# Minibinder design against N-formylmaleamate deformylase

Target, N-formylmaleamate deformylase: MDTVISKDGTPIAYQRSGKGSVLVLIHGTTSDHSTTWKFILASLEEHFTVYAMDRRGRGESGDGPAYSLDREAEDVAVLIDSIGQPVNVLGHSYGALCAIKAALLTNNIRRLILYEGVPARGIDLYKPGIIDEMQKLIDSGKTEDALMIMFREVVNMPEDEIHIL

Starting 76-residue binder: MSAYERAIRELRRLAEKTGGSRILQGKIAILEALKRLEDKEDDEIYVDPPEYEEFAEELGARLIYQKDGVIVLDFR

Backbone model:
């Protein structure tokens, strides 16, 4: 595992593998780089140079002083910029939101692939107050409750699909 | 047969054995999107309904693919 240092000093780990154009993978709320991509990583490595990132506080990445969508977007943008060329980014769930916000911070994204994390309200991802509510839940260890708010209020996913996830 | 096609075939087989796992369907959807982008020019997109064109424009990008919960934005 290699690391980059984010803007707030948090070490962000990633694993590099494969050959080809660059693909950066940003995992979702409850996983790390290895568990999220388990079934498809081998196929990706045949087509891309894969950078599978661990989000802050997960896997081999360090804990930062704050957890917020803006700080995680900075983590993603710093990794992307450290690669020094245009990259493809695949984000899943909360990782998709991080990647969307990172697209506002870097010009080095060629293609952005989003799965289960495209906000219904466009670039203003959510109603006022929702991020604060999600952050309070995350700070108190209720990450699953924050995820449910994200899927229900930000992504506008049908309730029966949320349960299955 | 490409690595995408092999992986998609195996995941579909596994999904059928396990009753259509949502997690496996998501992985299939991702691989299908990547395969189509490799096989086709950027100007051809496959979209079920084209719901996210305005979202793409807000980011300064073009929507080039939308199917099965996956979208792809091209920033040129």
């Amino acid at each position: 595992m290699d690391t980059v240092i984010s803007k707030d000093g948090t070490p962000i780990a990633y694993q590099r593998s494969g050959k080809g154009s660059v693909l950066v993978l940003i995992h979702g709320t409850t996983s790390d780089h290895s568990t999220t991509w388990k079934f498809i990583l081998a196929s990706l490595e045949e087509h891309f140079t894969v950078y599978a990132m661990d989000r802050r506080g997960r896997g081999e990445s360090g804990d930062g002083p704050a957890y917020s969508l803006d700080r995680e977007a900075e983590d993603v943008a710093v990794l992307i910029d450290s690669i020094g060329q245009p990259v493809n980014v695949l984000g899943h769930s909360y990782g998709a939101l991080c990647a969307i916000k990172a697209a506002l911070l870097t010009n080095n994204i060629r293609r952005l692939i989003l799965y289960e994390g495209v906000p219904a309200r466009g670039i203003d991802l959510y109603k006022p107050g929702i991020i604060d509510e999600m952050q309070k839940l995350i700070d108190s260890g209720k990450t699953e409750d924050a995820l449910m708010i994200m899927f229900r209020e930000v992504v506008n996913m049908p309730e029966d699909e949320i349960h299955i996830l | 047969m490409s690595a995408y096609e092999r992986a998609i075939r195996e995941l579909r087989r596994l999904a059928e054995k396990t009753g259509g796992s949502r997690i496996l369907q998501g992985k299939i959807a991702i691989l299908e999107a990547l395969k189509r982008l490799e096989d086709k020019e950027d100007d051809e997109i496959y979209v079920d309904p084209p719901e996210y064109e305005e979202f793409a424009e807000e980011l300064g990008a073009r929507l080039i693919y939308q199917k099965d919960g996956v979208i792809v934005l091209d920033f040129r």

All structures and binding outcomes here come from computation, not experiment.

## Round 1: R22→S/I30→V/G69→S

Compared with the starting binder, the first reference, these changes are expected to hurt. In binder helix 2, S22 gives up salt bridges to target E116 and E161, and the shorter V30 keeps target L90 and Y115 but loses I40. Loop residue S69 gains a backbone hydrogen bond to target E116, apparently too little to compensate.

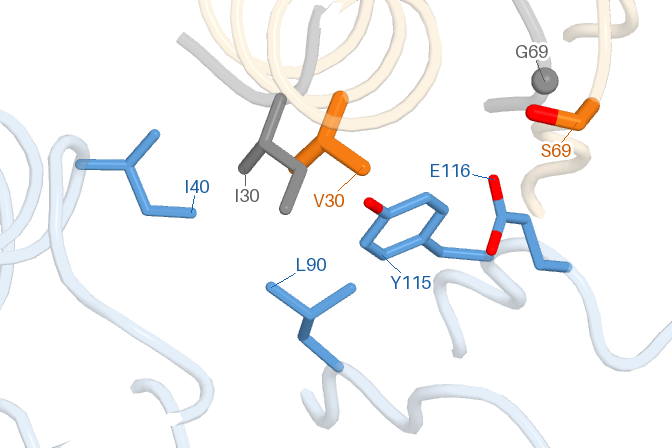
I30→V and G69→S near target I40, L90, Y115 and E116, with old side chains gray, new ones orange and target residues blue. The close-ups each come from a single predicted structure, whose polar contacts are dashed; the description keeps to bonds found in a majority of the models.

## Round 2: A3→V/L24→K/I71→M

This set is predicted to be harmful. V3 in binder helix 1 and M71 in strand 2 both touch more of the target, but K24 in helix 2 only grazes target F39, where leucine packs. Trading a nonpolar contact for a charge beside that ring may be the cost.

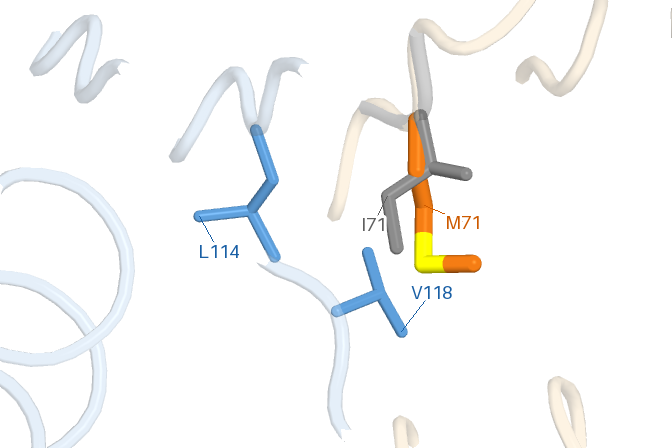
I71→M beside target L114 and V118.

## Round 3: L34→Q/D68→S/V70→L

Together these are expected to hurt badly, and no reliable complex emerges. In the reference, binder L34 rests on target F48 and I113, a greasy patch that probably suits glutamine poorly. Binder V70 lies against target Y115, which D68 only brushes. No single change can be blamed.

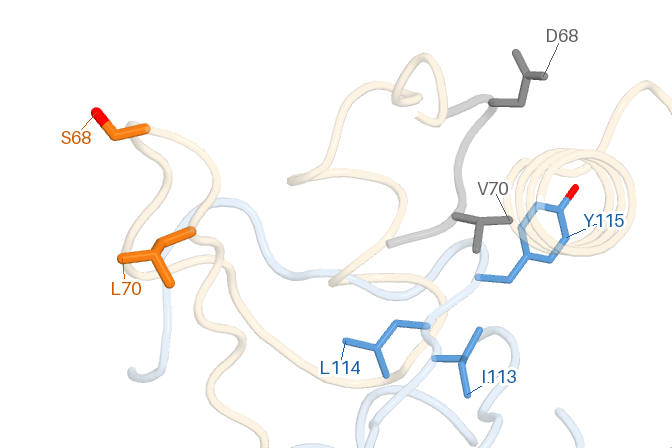
V70→L and D68→S laid onto the reference pose, near target I113, L114 and Y115.

## Round 4: L31→I/G69→E/I71→M

The combination is predicted to be very harmful, with no dependable binding mode. Binder L31 normally packs on target I40, and G69 sits by target E116, where a glutamate could be repelled. M71 still allows a complex in round 2, so it is unlikely to be the sole cause.

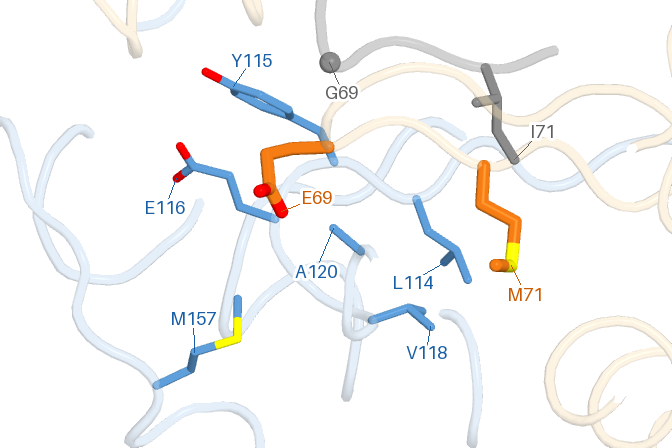
I71→M and G69→E near target L114, Y115, E116 and V118.

## Round 5: R22→G/D68→E/I71→V

These changes are predicted to be harmless but no improvement, so the reference stays. Binder V71 keeps isoleucine's backbone hydrogen bond to target L114 and its packing on V118, while E68 remains peripheral. G22 loses both salt bridges, which suggests that their loss alone does not explain round 1.

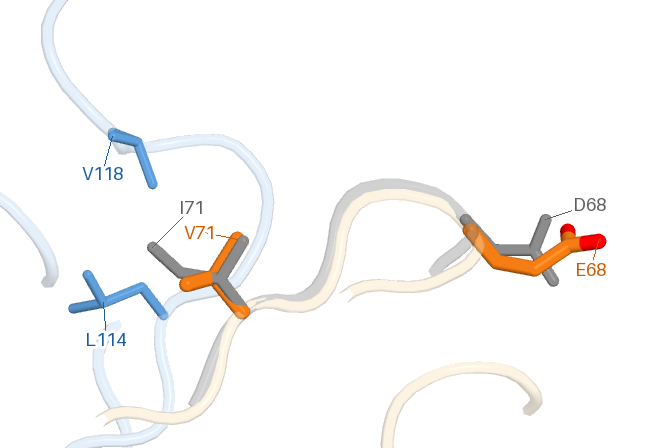
I71→V and D68→E with target L114 and V118.

## Round 6: G26→Y/L59→Y/I71→Y

The three tyrosines are expected to hurt severely, and the binder finds no credible placement. In the reference, G26 lies close to target Y115, L59 in helix 3 meets target I100, L104 and I123, and I71 pairs with the target strand. Large rings may crowd these sites.

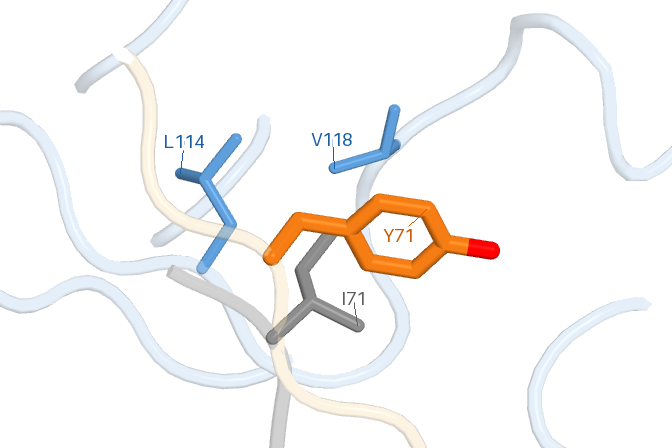
I71→Y beside target L114 and V118.

## Round 7: A3→S/I23→Q/I71→V

This trio is expected to help and becomes the reference. Where A3 only packs on target E46, S3 hydrogen-bonds to target E46 and H47 and, through a backbone bond, to S43. V71 preserves the strand contacts, and position 23 has no steady partner before or after. A small hydroxyl matching a polar patch is the likeliest explanation, though it is not tested alone.

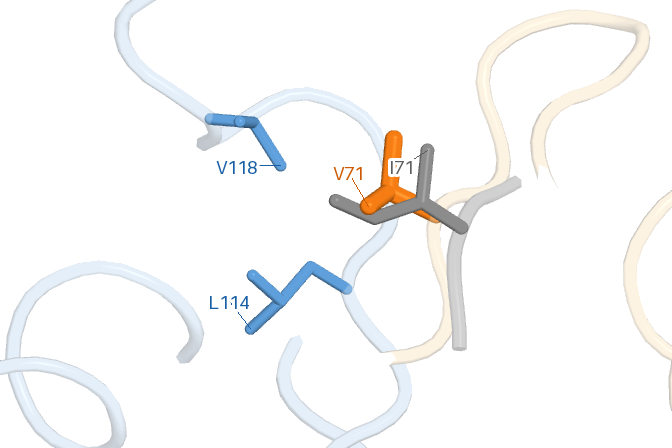
I71→V against target L114 and V118.

## Round 8: S3→A/A7→V/L24→M

Against the new reference, the changes are predicted to be harmful. Binder A3 loses all of serine's hydrogen bonds. V7 adds packing on target S43 and M24 stays on target F39, so the missing hydroxyl is the most visible loss.

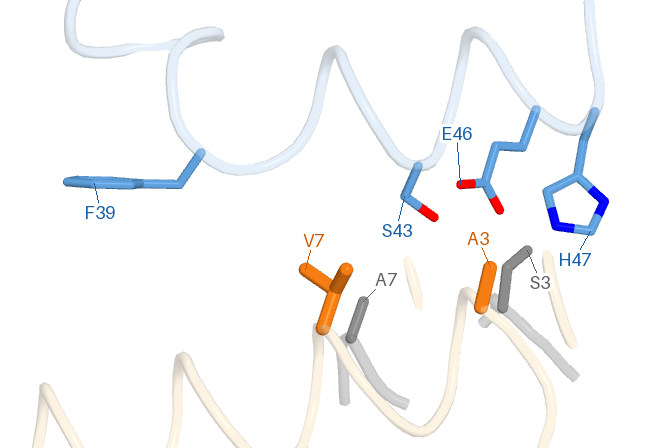
S3→A and A7→V near target F39, S43, E46 and H47.

## Round 9: S3→D/V71→F/F75→M

These replacements are expected to hurt. Binder D3 trades hydrogen bonds for a negative charge near target E46, a likely repulsion. In the C-terminal loop, M75 keeps most of phenylalanine's contacts but misses target A103. F71 adds no partner, and binder D74 loses its salt bridge to target R111.

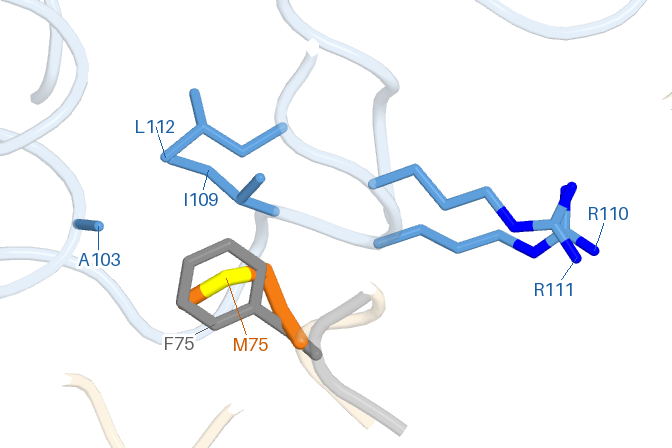
F75→M among target A103, I109, R110, R111 and L112.

## Round 10: S3→R/L11→Y/D74→Q

The net effect is predicted to be harmful. Binder R3 forms a salt bridge with target E46 but drops the bonds to S43 and H47. Y11 adds target I40 and a hydrogen bond to the F39 backbone, while binder L24 loses that ring. Neutral Q74 reduces the salt bridge with target R111 to a hydrogen bond, probably a poorer match for arginine.

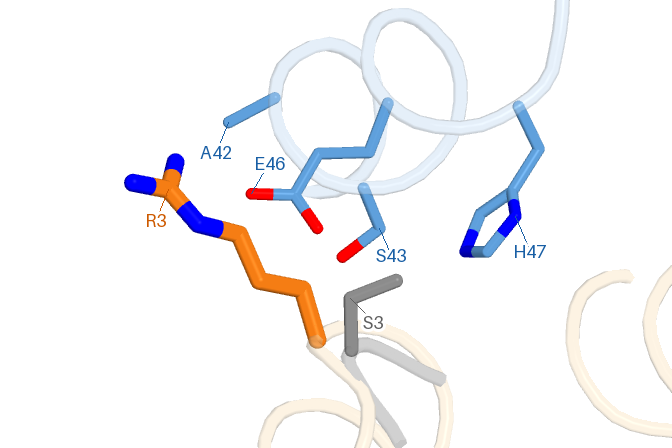
S3→R near target A42, S43, E46 and H47.

## Round 11: I30→Y/L31→R/E38→D

These helix 2 changes are expected to hurt greatly. Y30 adds target I40 to its contacts, R31 puts a charged side chain on that same nonpolar residue, and the shorter D38 loses the hydrogen bond to target H47. Binder L11 and L24 both leave target F39, suggesting that bulk and charge unsettle the helices' fit.

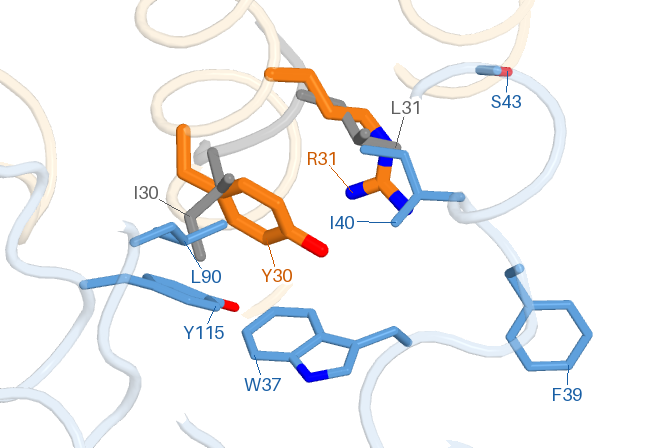
I30→Y and L31→R near target F39, I40, L90 and Y115.

## Round 12: E51→A/Y52→R/F55→D

This set is predicted to be severely harmful and yields no trustworthy complex. In the reference, binder E51 has no steady partner, but Y52 covers target V118 and F55 in helix 3 packs on target I100, V118 and P119. Replacing both rings with charges probably strips this hydrophobic patch of its cover.

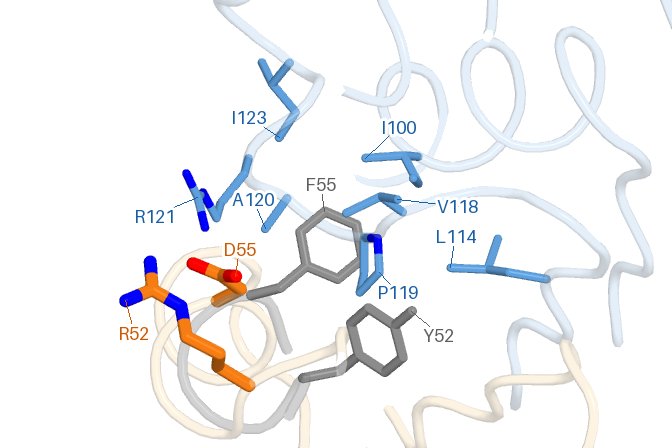
F55→D and Y52→R near target I100, L114, V118 and P119.

## Round 13: Y4→I/E54→R/L59→F

The changes are expected to hurt, and the binder shifts position. I4 still touches target H47, and R54 gains a hydrogen bond to target Q135. F59 lies on target T143, A146 and L147 instead of I100 and L104, while binder L11, L24 and Y52 lose their packing. As in round 6, a ring at 59 may fit the original site poorly.

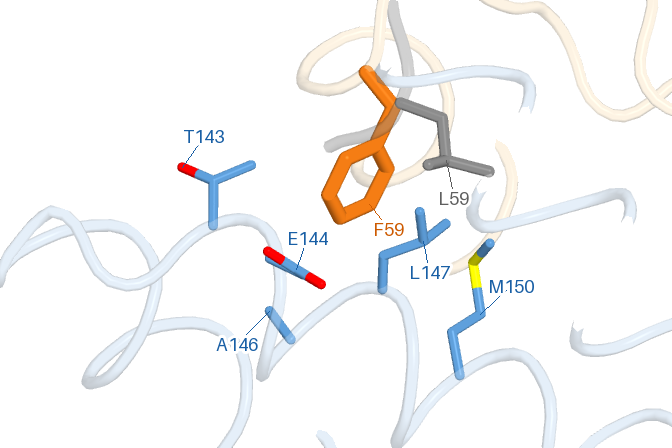
L59→F with the old binder laid onto the new pose, near target T143, A146 and L147.

## Round 14: E38→L/F55→W/D74→N

Taken together, these are predicted to be harmful. Binder W55 reaches further, adding target L114 and L125. However, L38 swaps the hydrogen bond to target H47 for packing on H47 and F48, and N74 loses the salt bridge to target R111. The extra nonpolar contact seems not to repay the polar losses.

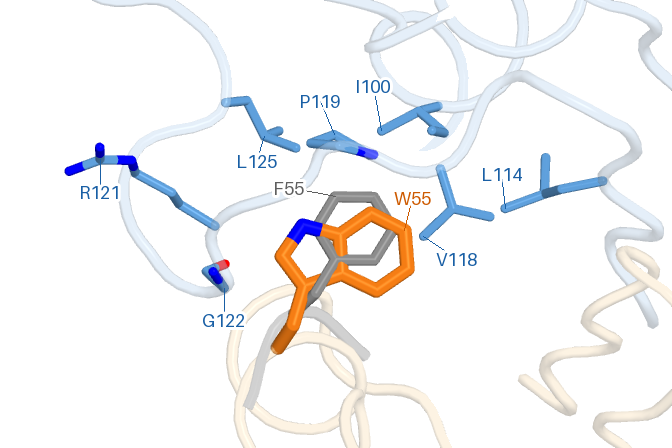
F55→W among target I100, L114, V118, P119 and L125.

## Round 15: K27→S/E58→S/R76→Q

This combination is predicted to be helpful and is carried forward as the reference. Binder S27 gives up lysine's packing on target F39 and I40, while Q23 now packs on F39 and hydrogen-bonds to the backbone of target T35 and T36. The smaller neighbor may let glutamine settle there. S58 just brushes target I123, and Q76 removes a positive charge near target R110, which could also contribute.

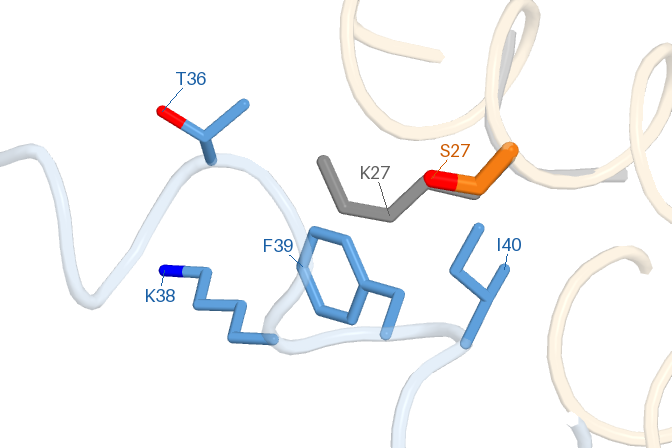
K27→S near target T36, K38, F39 and I40.

## Round 16: A15→L/K40→S/Y46→P

The prediction is that these are harmless, with no gain, and they are not kept. None of the three binder positions holds a steady target contact before or after, which fits the unchanged outcome.

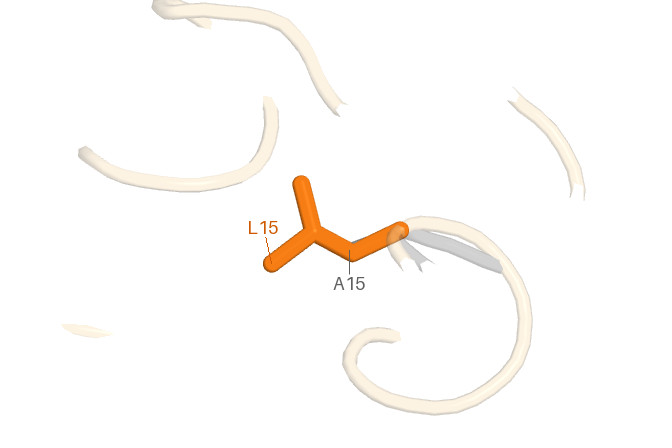
A15→L with the old binder laid onto the new pose and no target residue close enough to draw.

## Round 17: Q23→E/E38→R/F75→E

All three together are expected to hurt. Binder E23 loses the bonds to target T35 and T36, plausibly because a carboxylate cannot donate to backbone carbonyls. R38 no longer hydrogen-bonds to target H47. E75 keeps its backbone bond to target R110 but abandons the nonpolar A103, I109 and L112.

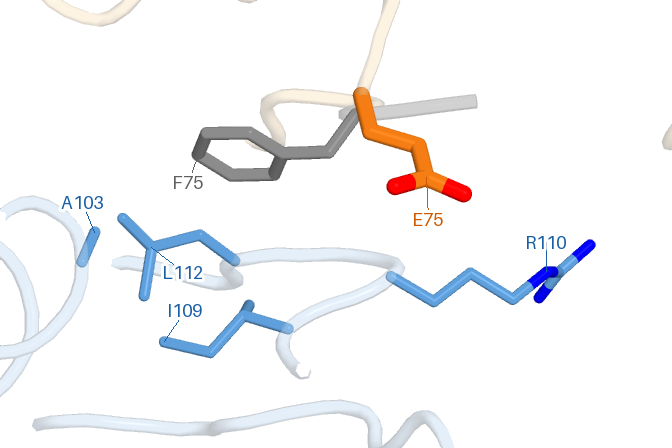
F75→E near target A103, I109, R110 and L112.

## Round 18: L11→F/Q23→Y/V71→L

These larger side chains are predicted to be very harmful. Binder F11 stays on target F39 and L71 keeps the strand contacts. Y23 exchanges the bonds to target T35 and T36 for one to S31, and binder L14 loses F39. Crowding around that ring is possible, but the contacts do not fully explain so large a drop.

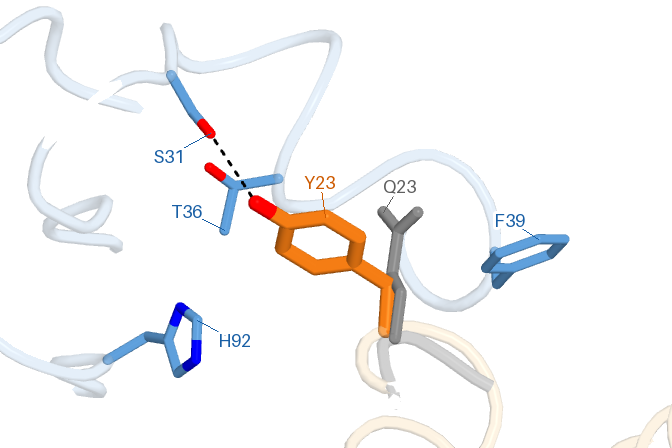
Q23→Y with the old binder laid onto the new pose, near target S31, T36, F39 and H92.

## What the target wants

The best design is the round 15 reference, carrying A3→S/I23→Q/K27→S/E58→S/I71→V/R76→Q. It is predicted to bind better than the start, with a confidently modelled interface.

Final binder: MSSYERAIRELRRLAEKTGGSRQLQGSIAILEALKRLEDKEDDEIYVDPPEYEEFAESLGARLIYQKDGVVVLDFQ

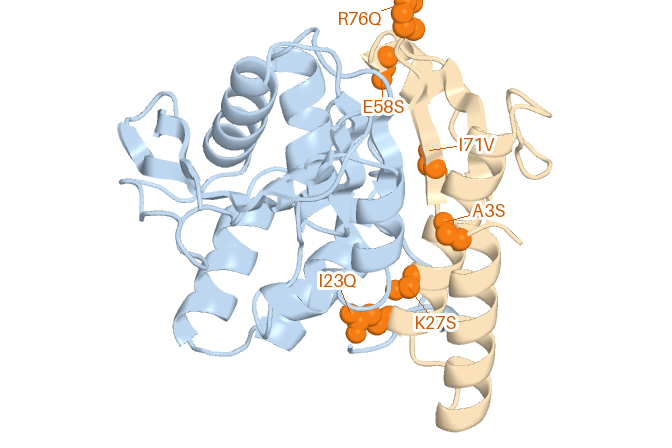
The final complex, with the target pale blue, the binder pale orange and side chains that differ from the start as orange spheres.

The predictions favor a binder strand that pairs backbone to backbone with the target, joining binder 69, 71, 73 and 75 to target E116, L114, L112 and R110. A compact valine suffices at 71. Nonpolar side chains flank this pairing: binder L11, L14 and L24 on target F39; I30, L31 and L34 across target I40, L90, Y115 and F48; Y52, F55 and L59 over target V118, I100 and L104; and F75 against target A103, I109 and L112.

At the edges, the favored pattern is a small hydroxyl at binder 3 for target E46 and H47, an amide at 23 for the target T35–T36 backbone, glutamate at 38 for target H47, and aspartate at 74 for target R110 and R111. The salt bridges from binder 22 appear dispensable.

The predictions argue against charged or polar groups on the hydrophobic patches, acids beside target E46 or E116, and larger rings at binder 23, 30 or 59. Extra contacts alone do not signal improvement. Because every round combines three changes, these preferences for individual positions remain inferences.